A binder at this site had to accommodate two kinds of chemistry side by side: nonpolar side chains that favor burial and charged groups that are costly to strip of water. The target was the toxin subunit of a toxin-antitoxin system from the Bacteroidota/Chlorobiota group. All structures and effects on binding described here were computed, not measured.

Target sequence: MQNLNKENIIEFIRKNKTFLHDKYGVLSIGLMGSYARGEQTAESDIDLMVKFKEVDYSNLVKLTTFLEEKFESKIDIIIDNKYLSKKFRELNENDTINA

Starting 84-residue minibinder: MSTLQEKILAAQEYVYDELEERGAASREEILRIAREAFERNLGDEMRRLREENPEEARKYAAFFRNFLYRYGRKLLRSLNRQQQ

Structure prediction before any mutation:
Amino acid sequence: MQNLNKENIIEFIRKNKTFLHDKYGVLSIGLMGSYARGEQTAESDIDLMVKFKEVDYSNLVKLTTFLEEKFESKIDIIIDNKYLSKKFRELNENDTINA
Amino acid sequence: MSTLQEKILAAQEYVYDELEERGAASREEILRIAREAFERNLGDEMRRLREENPEEARKYAAFFRNFLYRYGRKLLRSLNRQQQ
Repeated sequence: MQNLNKENIIEFIRKNKTFLHDKYGVLSIGLMGSYARGEQTAESDIDLMVKFKEVDYSNLVKLTTFLEEKFESKIDIIIDNKYLSKKFRELNENDTINA
Repeated sequence: MSTLQEKILAAQEYVYDELEERGAASREEILRIAREAFERNLGDEMRRLREENPEEARKYAAFFRNFLYRYGRKLLRSLNRQQQ
């Protein structure tokens, strides 16, 4: 995708929320990292915090692959839950944009 | 019931605890910590999968080791940013 920024990443996720839920079990996605801060370069990874209904070996791998193909960038996923996302979210509190 | 999810979360927590205590780590050290987190928390699951589908087990093991390594790198950058 040309000229990726936080706005078009969030727009894509929001437009495809039902598909991502039905296909990969996604309950929510937050954008974080350099894209969320507007500091990305052409080499920047897209950092996502994802809550899944239920993770298995295939849905995490397949979601990552799907998004890498759509955005033509590396995707880093952090699995969100109450405990882990609290620790990591507190470190990145001002930077996370929920889709 | 998310036994796999619980194991992945435990692996992420192991990486978090190791890097928080150290404060700084080289890429090689983060990779070592990620491998430890993987073996301690996901190793038995991958060994079971290997008995039925060895190629997928190798692919998923490689994926999860890299997943934990990238988590560790991102975590360390976040910890260092907090201190500045």

The binder met the target mainly through helices 1 and 3. The target surface included a helical patch (Tyr57, Leu60, Val61), strands bearing both acidic and nonpolar residues (Asp47, Asp76, Ile77 to Ile79), and a loop and helix spanning Tyr83 to Asn92. Each step mutated the baseline, the best design up to that point, and was compared with it.

Bearing the Gln5Val substitution, the binder was predicted to bind the target less strongly. In helix 1, valine rested against target Val55 just as glutamine had, but elsewhere the hydrogen bond from binder Glu45 to target Tyr57 disappeared. The local contacts did not explain the decline, and Gln5 was retained.

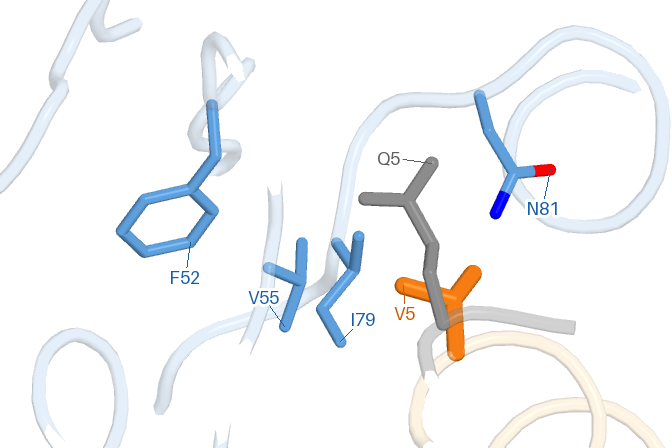
Gln5Val near target Val55 and Ile79, with the old side chain in gray, the new one in orange and target residues in blue. These views use one predicted model apiece and draw its polar contacts as dashes; the discussion ignores those that don't recur across predictions.

The Lys74Glu step registered as a predicted regression from the baseline. Binder Lys74, in helix 3, had formed salt bridges with target Asp47 and Asp76 and lain against Ile78. Glutamate reached target Phe88 but lost both bridges and brought a negative charge close to Asp47. Repulsion in place of attraction was the likely cause, and the mutation was discarded.

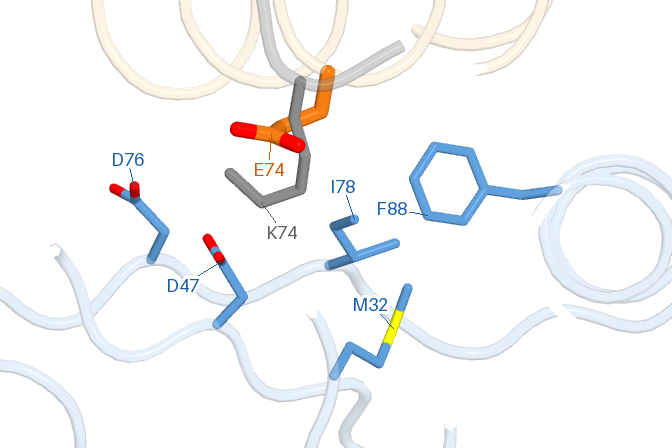
Lys74Glu among target Asp47, Asp76, Ile78 and Phe88.

The Met46Leu, Tyr60Phe and Phe67Glu mutant was expected to bind far less avidly than the baseline. Binder Met46 in helix 2 and Tyr60 in helix 3 had both touched target Tyr57, while Phe67, also in helix 3, had covered target Ile77 and Ile79. The mutant could not be placed reliably on the target and was dropped. A carboxylate facing two isoleucines was a plausible cause, although the three effects were not separated.

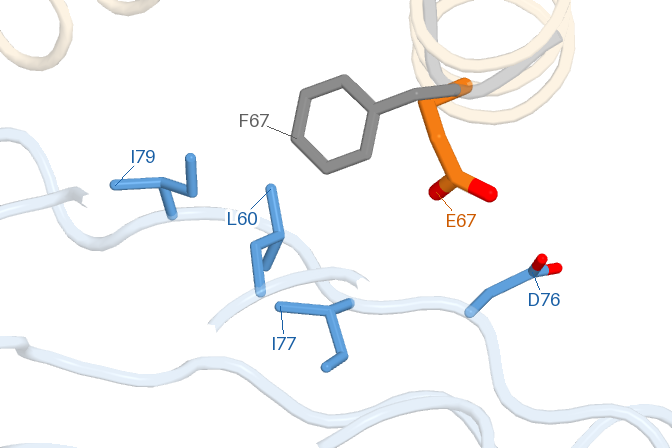
Phe67Glu with target Leu60, Asp76, Ile77 and Ile79.

According to the structural model, Phe67Ser decreased binding to the target. The phenyl ring had spanned target Ile77 and Ile79, whereas the small, polar serine only grazed Ile77. This single mutation suggested that the strand needed a large nonpolar partner to cover it, and Phe67 stayed.

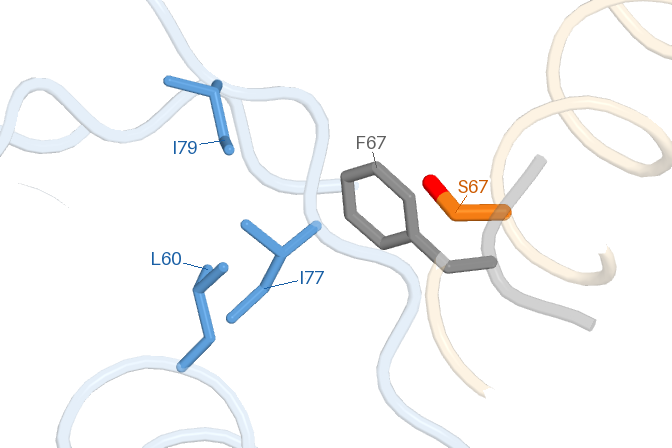
Phe67Ser beside target Leu60, Ile77 and Ile79.

Predicted affinity after Gln12Met, Phe67Ser and Gln82Ala stood below that of the baseline. Binder Gln12 in helix 1 had rested on target Leu84, and Gln82 in helix 3 on Leu91; their replacements made only glancing contacts. Ser67 had no stable partner, and binder Leu75 lost target Phe88. Since Phe67Ser had been unfavorable alone, this rejected set said little about the other two mutations.

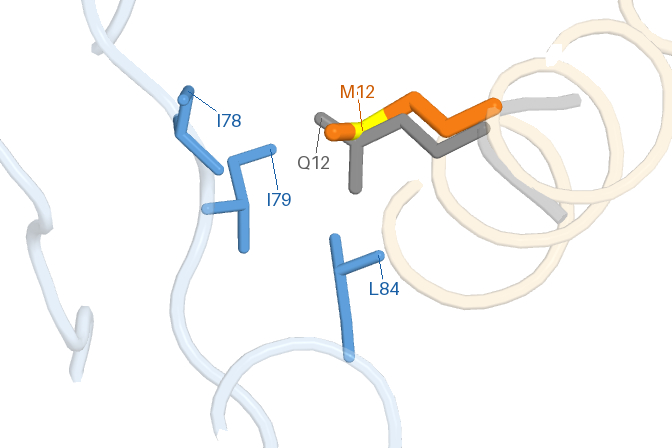
Gln12Met near target Ile78, Ile79 and Leu84.

When it came to Ile8Lys, Asp17Leu and Arg70Ala, modelled binding got much worse. In helix 1, Ile8 had contacted target Ile79 and Asp17 had paired with target Lys87; in helix 3, Arg70 had bridged target Asp45 and Asp76. No dependable bound arrangement emerged, and the set was abandoned. Removing salt bridges and charging a nonpolar contact could both have contributed.

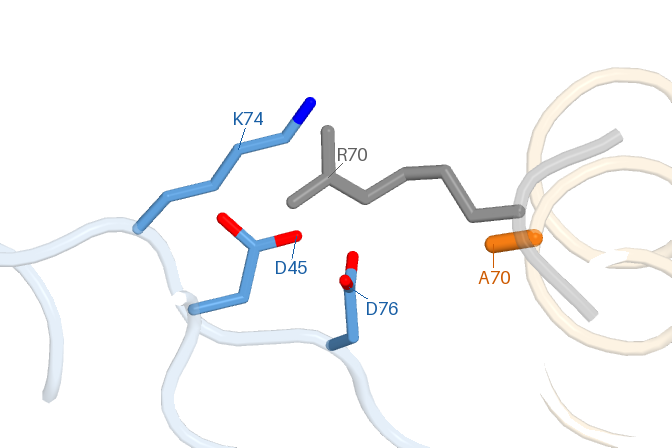
Arg70Ala with target Asp45, Lys74 and Asp76.

Bearing Phe63Glu and Phe67Asp, the binder was predicted to bind far less strongly. The two rings, one turn apart on helix 3, had covered target Leu60, Val61 and Thr64, and target Ile77 and Ile79, respectively. The mutant's position on the target was uncertain, probably because this largely nonpolar surface offered little to compensate two acids for losing their water. Both phenylalanines were kept.

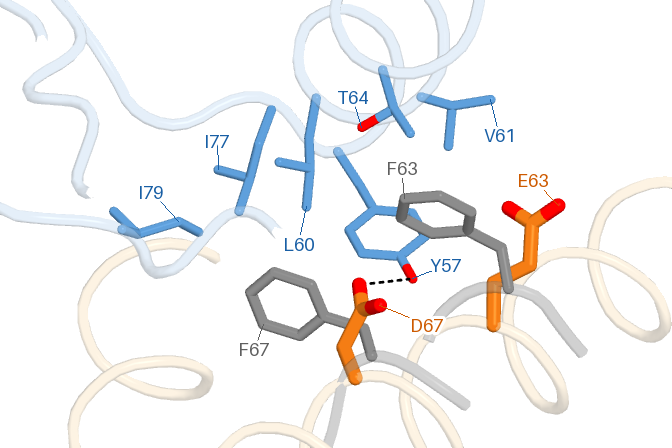
Phe63Glu and Phe67Asp with target Leu60, Val61, Thr64, Ile77 and Ile79.

The Lys74His step registered no appreciable change from the baseline in predicted binding. Histidine gave up the salt bridges to target Asp47 and Asp76, but hydrogen-bonded to Asp47 and touched Met32 and Phe88. These contacts apparently offset the loss, implying that the position did not require a salt bridge. With no gain, the baseline retained lysine.

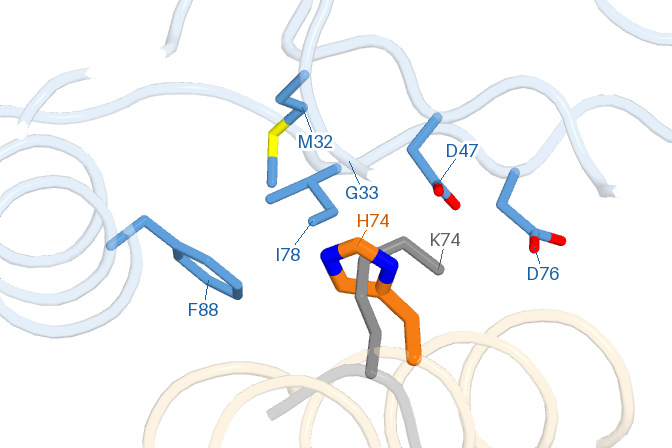
Lys74His among target Met32, Asp47, Asp76 and Phe88.

The Glu13Trp mutant was expected to bind about as well as the baseline. In helix 1, tryptophan preserved the contact with target Tyr83 and added one with Lys87, while binder Glu45 lost its hydrogen bond to target Tyr57. The larger side chain brought no evident net benefit and was not adopted.

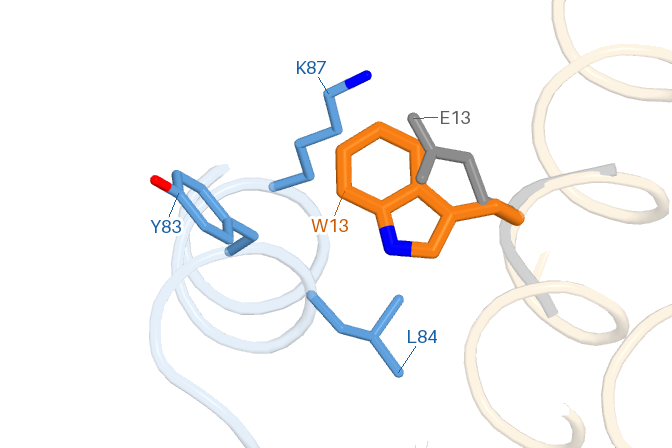
Glu13Trp beside target Tyr83, Leu84 and Lys87.

In the structural model, Glu13Leu with Phe64Gln decreased binding. Position 13 shifted from target Tyr83 to Leu84. In helix 3, Phe64 had lain against target Tyr57 and Leu60, but glutamine merely brushed Leu60. Binder Arg70 also lost its packing against target Asp76, and new contacts elsewhere, including binder Phe67 with target Ile78, did not compensate. Reduced aromatic coverage was a reasonable explanation, though not an isolated one, and neither mutation was kept.

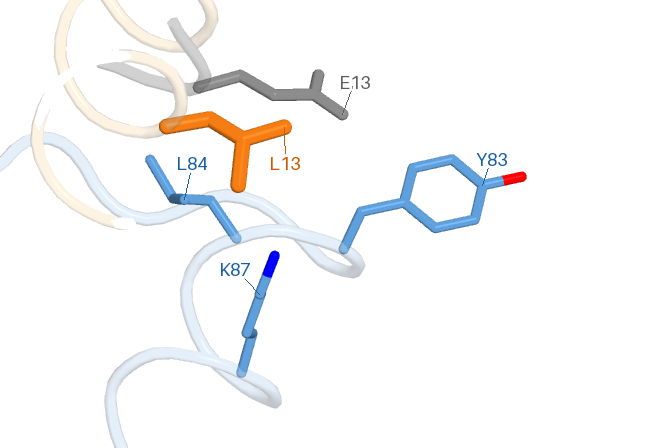
Glu13Leu beside target Tyr83, Leu84 and Lys87.

Computed affinity after Leu9Phe and Tyr60Ile stood far above that of the baseline. In helix 1, Phe9 met the same target residues as leucine, Ile79 and Asn81, while Ile60 kept target Tyr57 and released Val61. Binder Gln5 gained a hydrogen bond to the target Val55 backbone, and Tyr16 reached target Leu84. Binder Glu45 and Met46 lost target Tyr57, and Tyr71 lost target Phe88. Helix 1 may have seated better, but the contacts did not account for so large a gain or assign it to either mutation. Both entered the baseline.

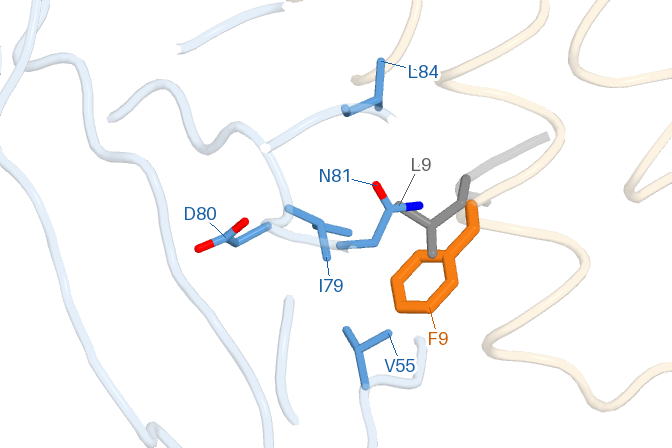
Leu9Phe near target Val55, Ile79, Asn81 and Leu84.

As for Gln82Ala, predicted binding got better. In the new baseline, Gln82 near the end of helix 3 had hydrogen-bonded to the backbone of target Glu90 and Leu91. Alanine kept only the packing against Leu91, so the contacts did not explain the gain. Those hydrogen bonds may have been worth little in competition with water, and alanine generally suits a helix. The mutation was carried forward.

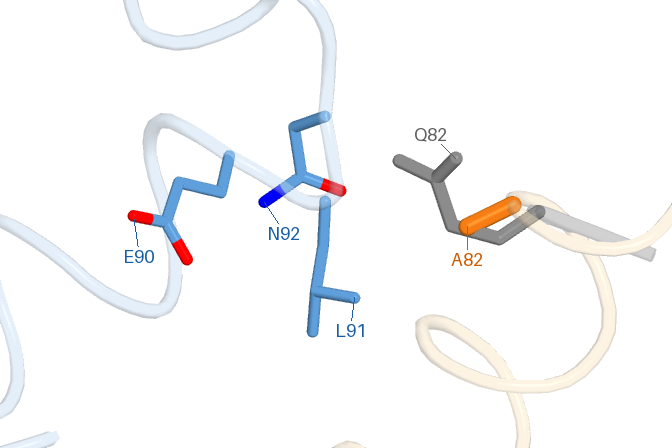
Gln82Ala next to target Glu90, Leu91 and Asn92.

Bearing Glu20Tyr, Tyr71Gln and Lys74Val, the binder was predicted to bind more strongly. In helix 1, Tyr20 lay against target Lys87, with which glutamate had formed a salt bridge. In helix 3, Gln71 exchanged tyrosine's contact with target Ile78 for a hydrogen bond to the Ile77 backbone. Val74 gave up the bridge to target Asp47 and nestled against Asp76, Ile78 and Phe88. Helix 1 contacts also shifted, with Ile8 gaining target Val55 and Asp56. Packing and a backbone hydrogen bond together appeared to outweigh the lost ion pairs, and all three mutations joined the baseline.

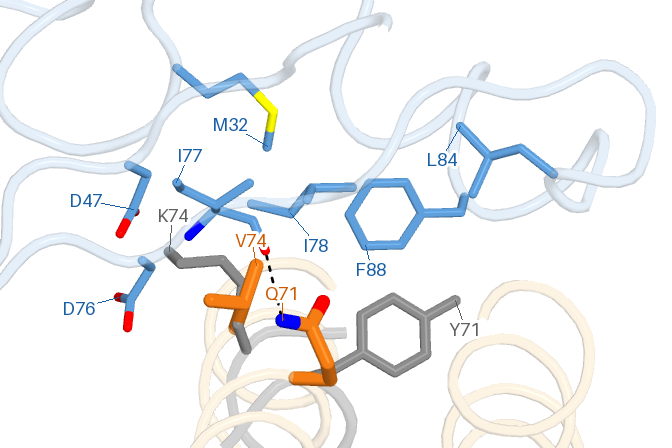
Lys74Val and Tyr71Gln among target Asp47, Asp76, Ile77, Ile78 and Phe88.

The step combining Ser2Pro, Glu39Ala and Gln71Tyr was a predicted regression. Binder positions 2, in a loop, and 39, in helix 2, made no persistent target contact before or after. The restored Tyr71 touched target Ile78 and Phe88 but forfeited the hydrogen bond to Ile77, and binder Val74 lost Phe88. This pointed to glutamine as the better neighbor for Val74, although indirect effects of the other mutations could not be excluded. The baseline was unchanged.

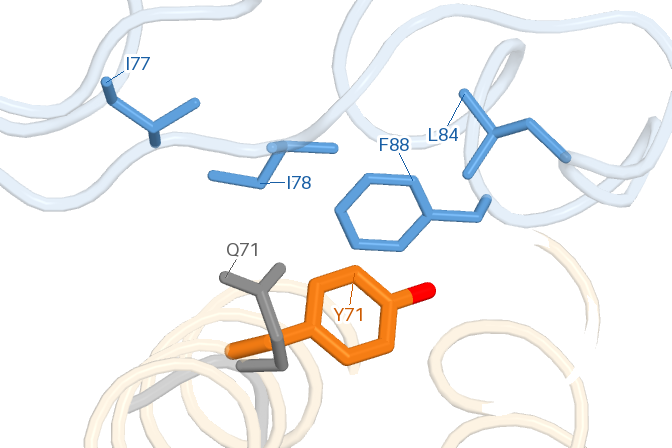
Gln71Tyr near target Ile77, Ile78, Leu84 and Phe88.

The Val74Lys mutant was expected to bind less avidly than the baseline. Lysine recovered the salt bridge to target Asp47 and still touched Ile78, but lost Asp76 and Phe88. This reversion isolated a benefit of valine, which was retained. Across the variants at this position, contact with Phe88 seemed able to replace ion pairing, provided that no negative charge approached Asp47.

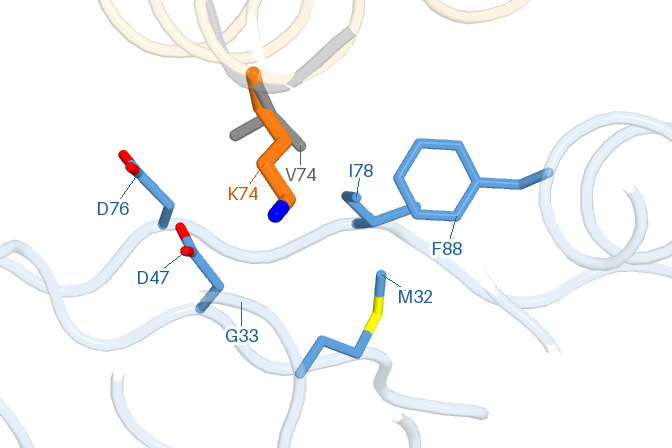
Val74Lys among target Asp47, Asp76, Ile78 and Phe88.

According to the model, Gln5Val, Ile8Val and Tyr16Phe together decreased binding. Val5 lost target Glu54 and the hydrogen bond to the Val55 backbone. Position 8 moved from target Val55 and Asp56 to Ile79, and Phe16 kept target Phe88 while trading Leu84 for Ile78. Binder Glu13 also lost its contacts with target Tyr83 to Ser85. These changes suggested that helix 1 had shifted, without implicating any one mutation, and the set was rejected.

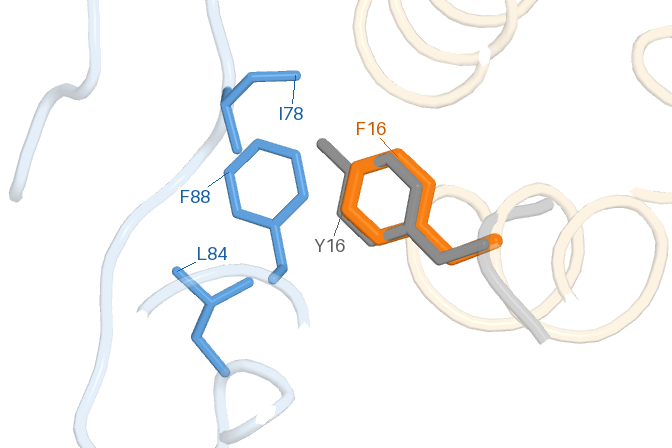
Tyr16Phe beside target Ile78, Leu84 and Phe88.

The best design overall carried Leu9Phe, Glu20Tyr, Tyr60Ile, Tyr71Gln, Lys74Val and Gln82Ala. It was predicted to bind far better than the starting design, with a confidently modelled interface.

Final sequence: MSTLQEKIFAAQEYVYDELYERGAASREEILRIAREAFERNLGDEMRRLREENPEEARKIAAFFRNFLYRQGRVLLRSLNRAQQ

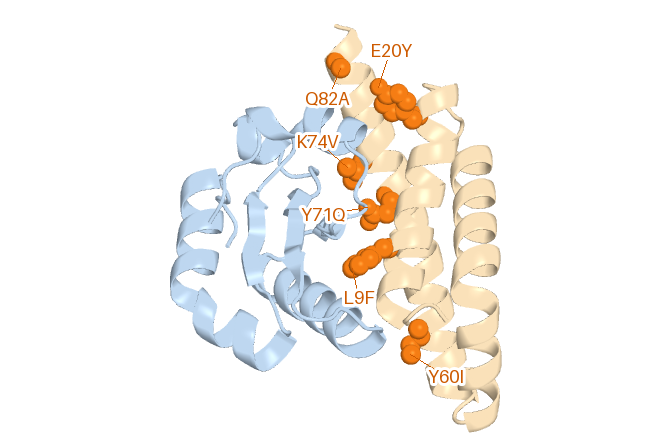
The final complex, with the target in pale blue, the binder in pale orange and side chains differing from the start as orange spheres.

The predictions favored a binder with large nonpolar side chains at positions 63, 64 and 67, covering the target's helical patch and strand isoleucines; the evidence was most direct for Phe67. Beside this core, the favored design placed Arg70 and Arg77 against the target's aspartates, a hydrogen-bonding glutamine at 71 against the strand backbone, and a compact nonpolar valine at 74 against Ile78 and Phe88. Glutamine was preferred to valine at binder position 5, and alanine to glutamine at 82. Aromatic residues at 9 and 20 and isoleucine at 60 were supported, like Gln71, only in combination. The changes to avoid, on these predictions, were acids or small polar residues in the aromatic core, a negative charge at binder position 74, and, less certainly, removal of Arg70 or a charge at position 8.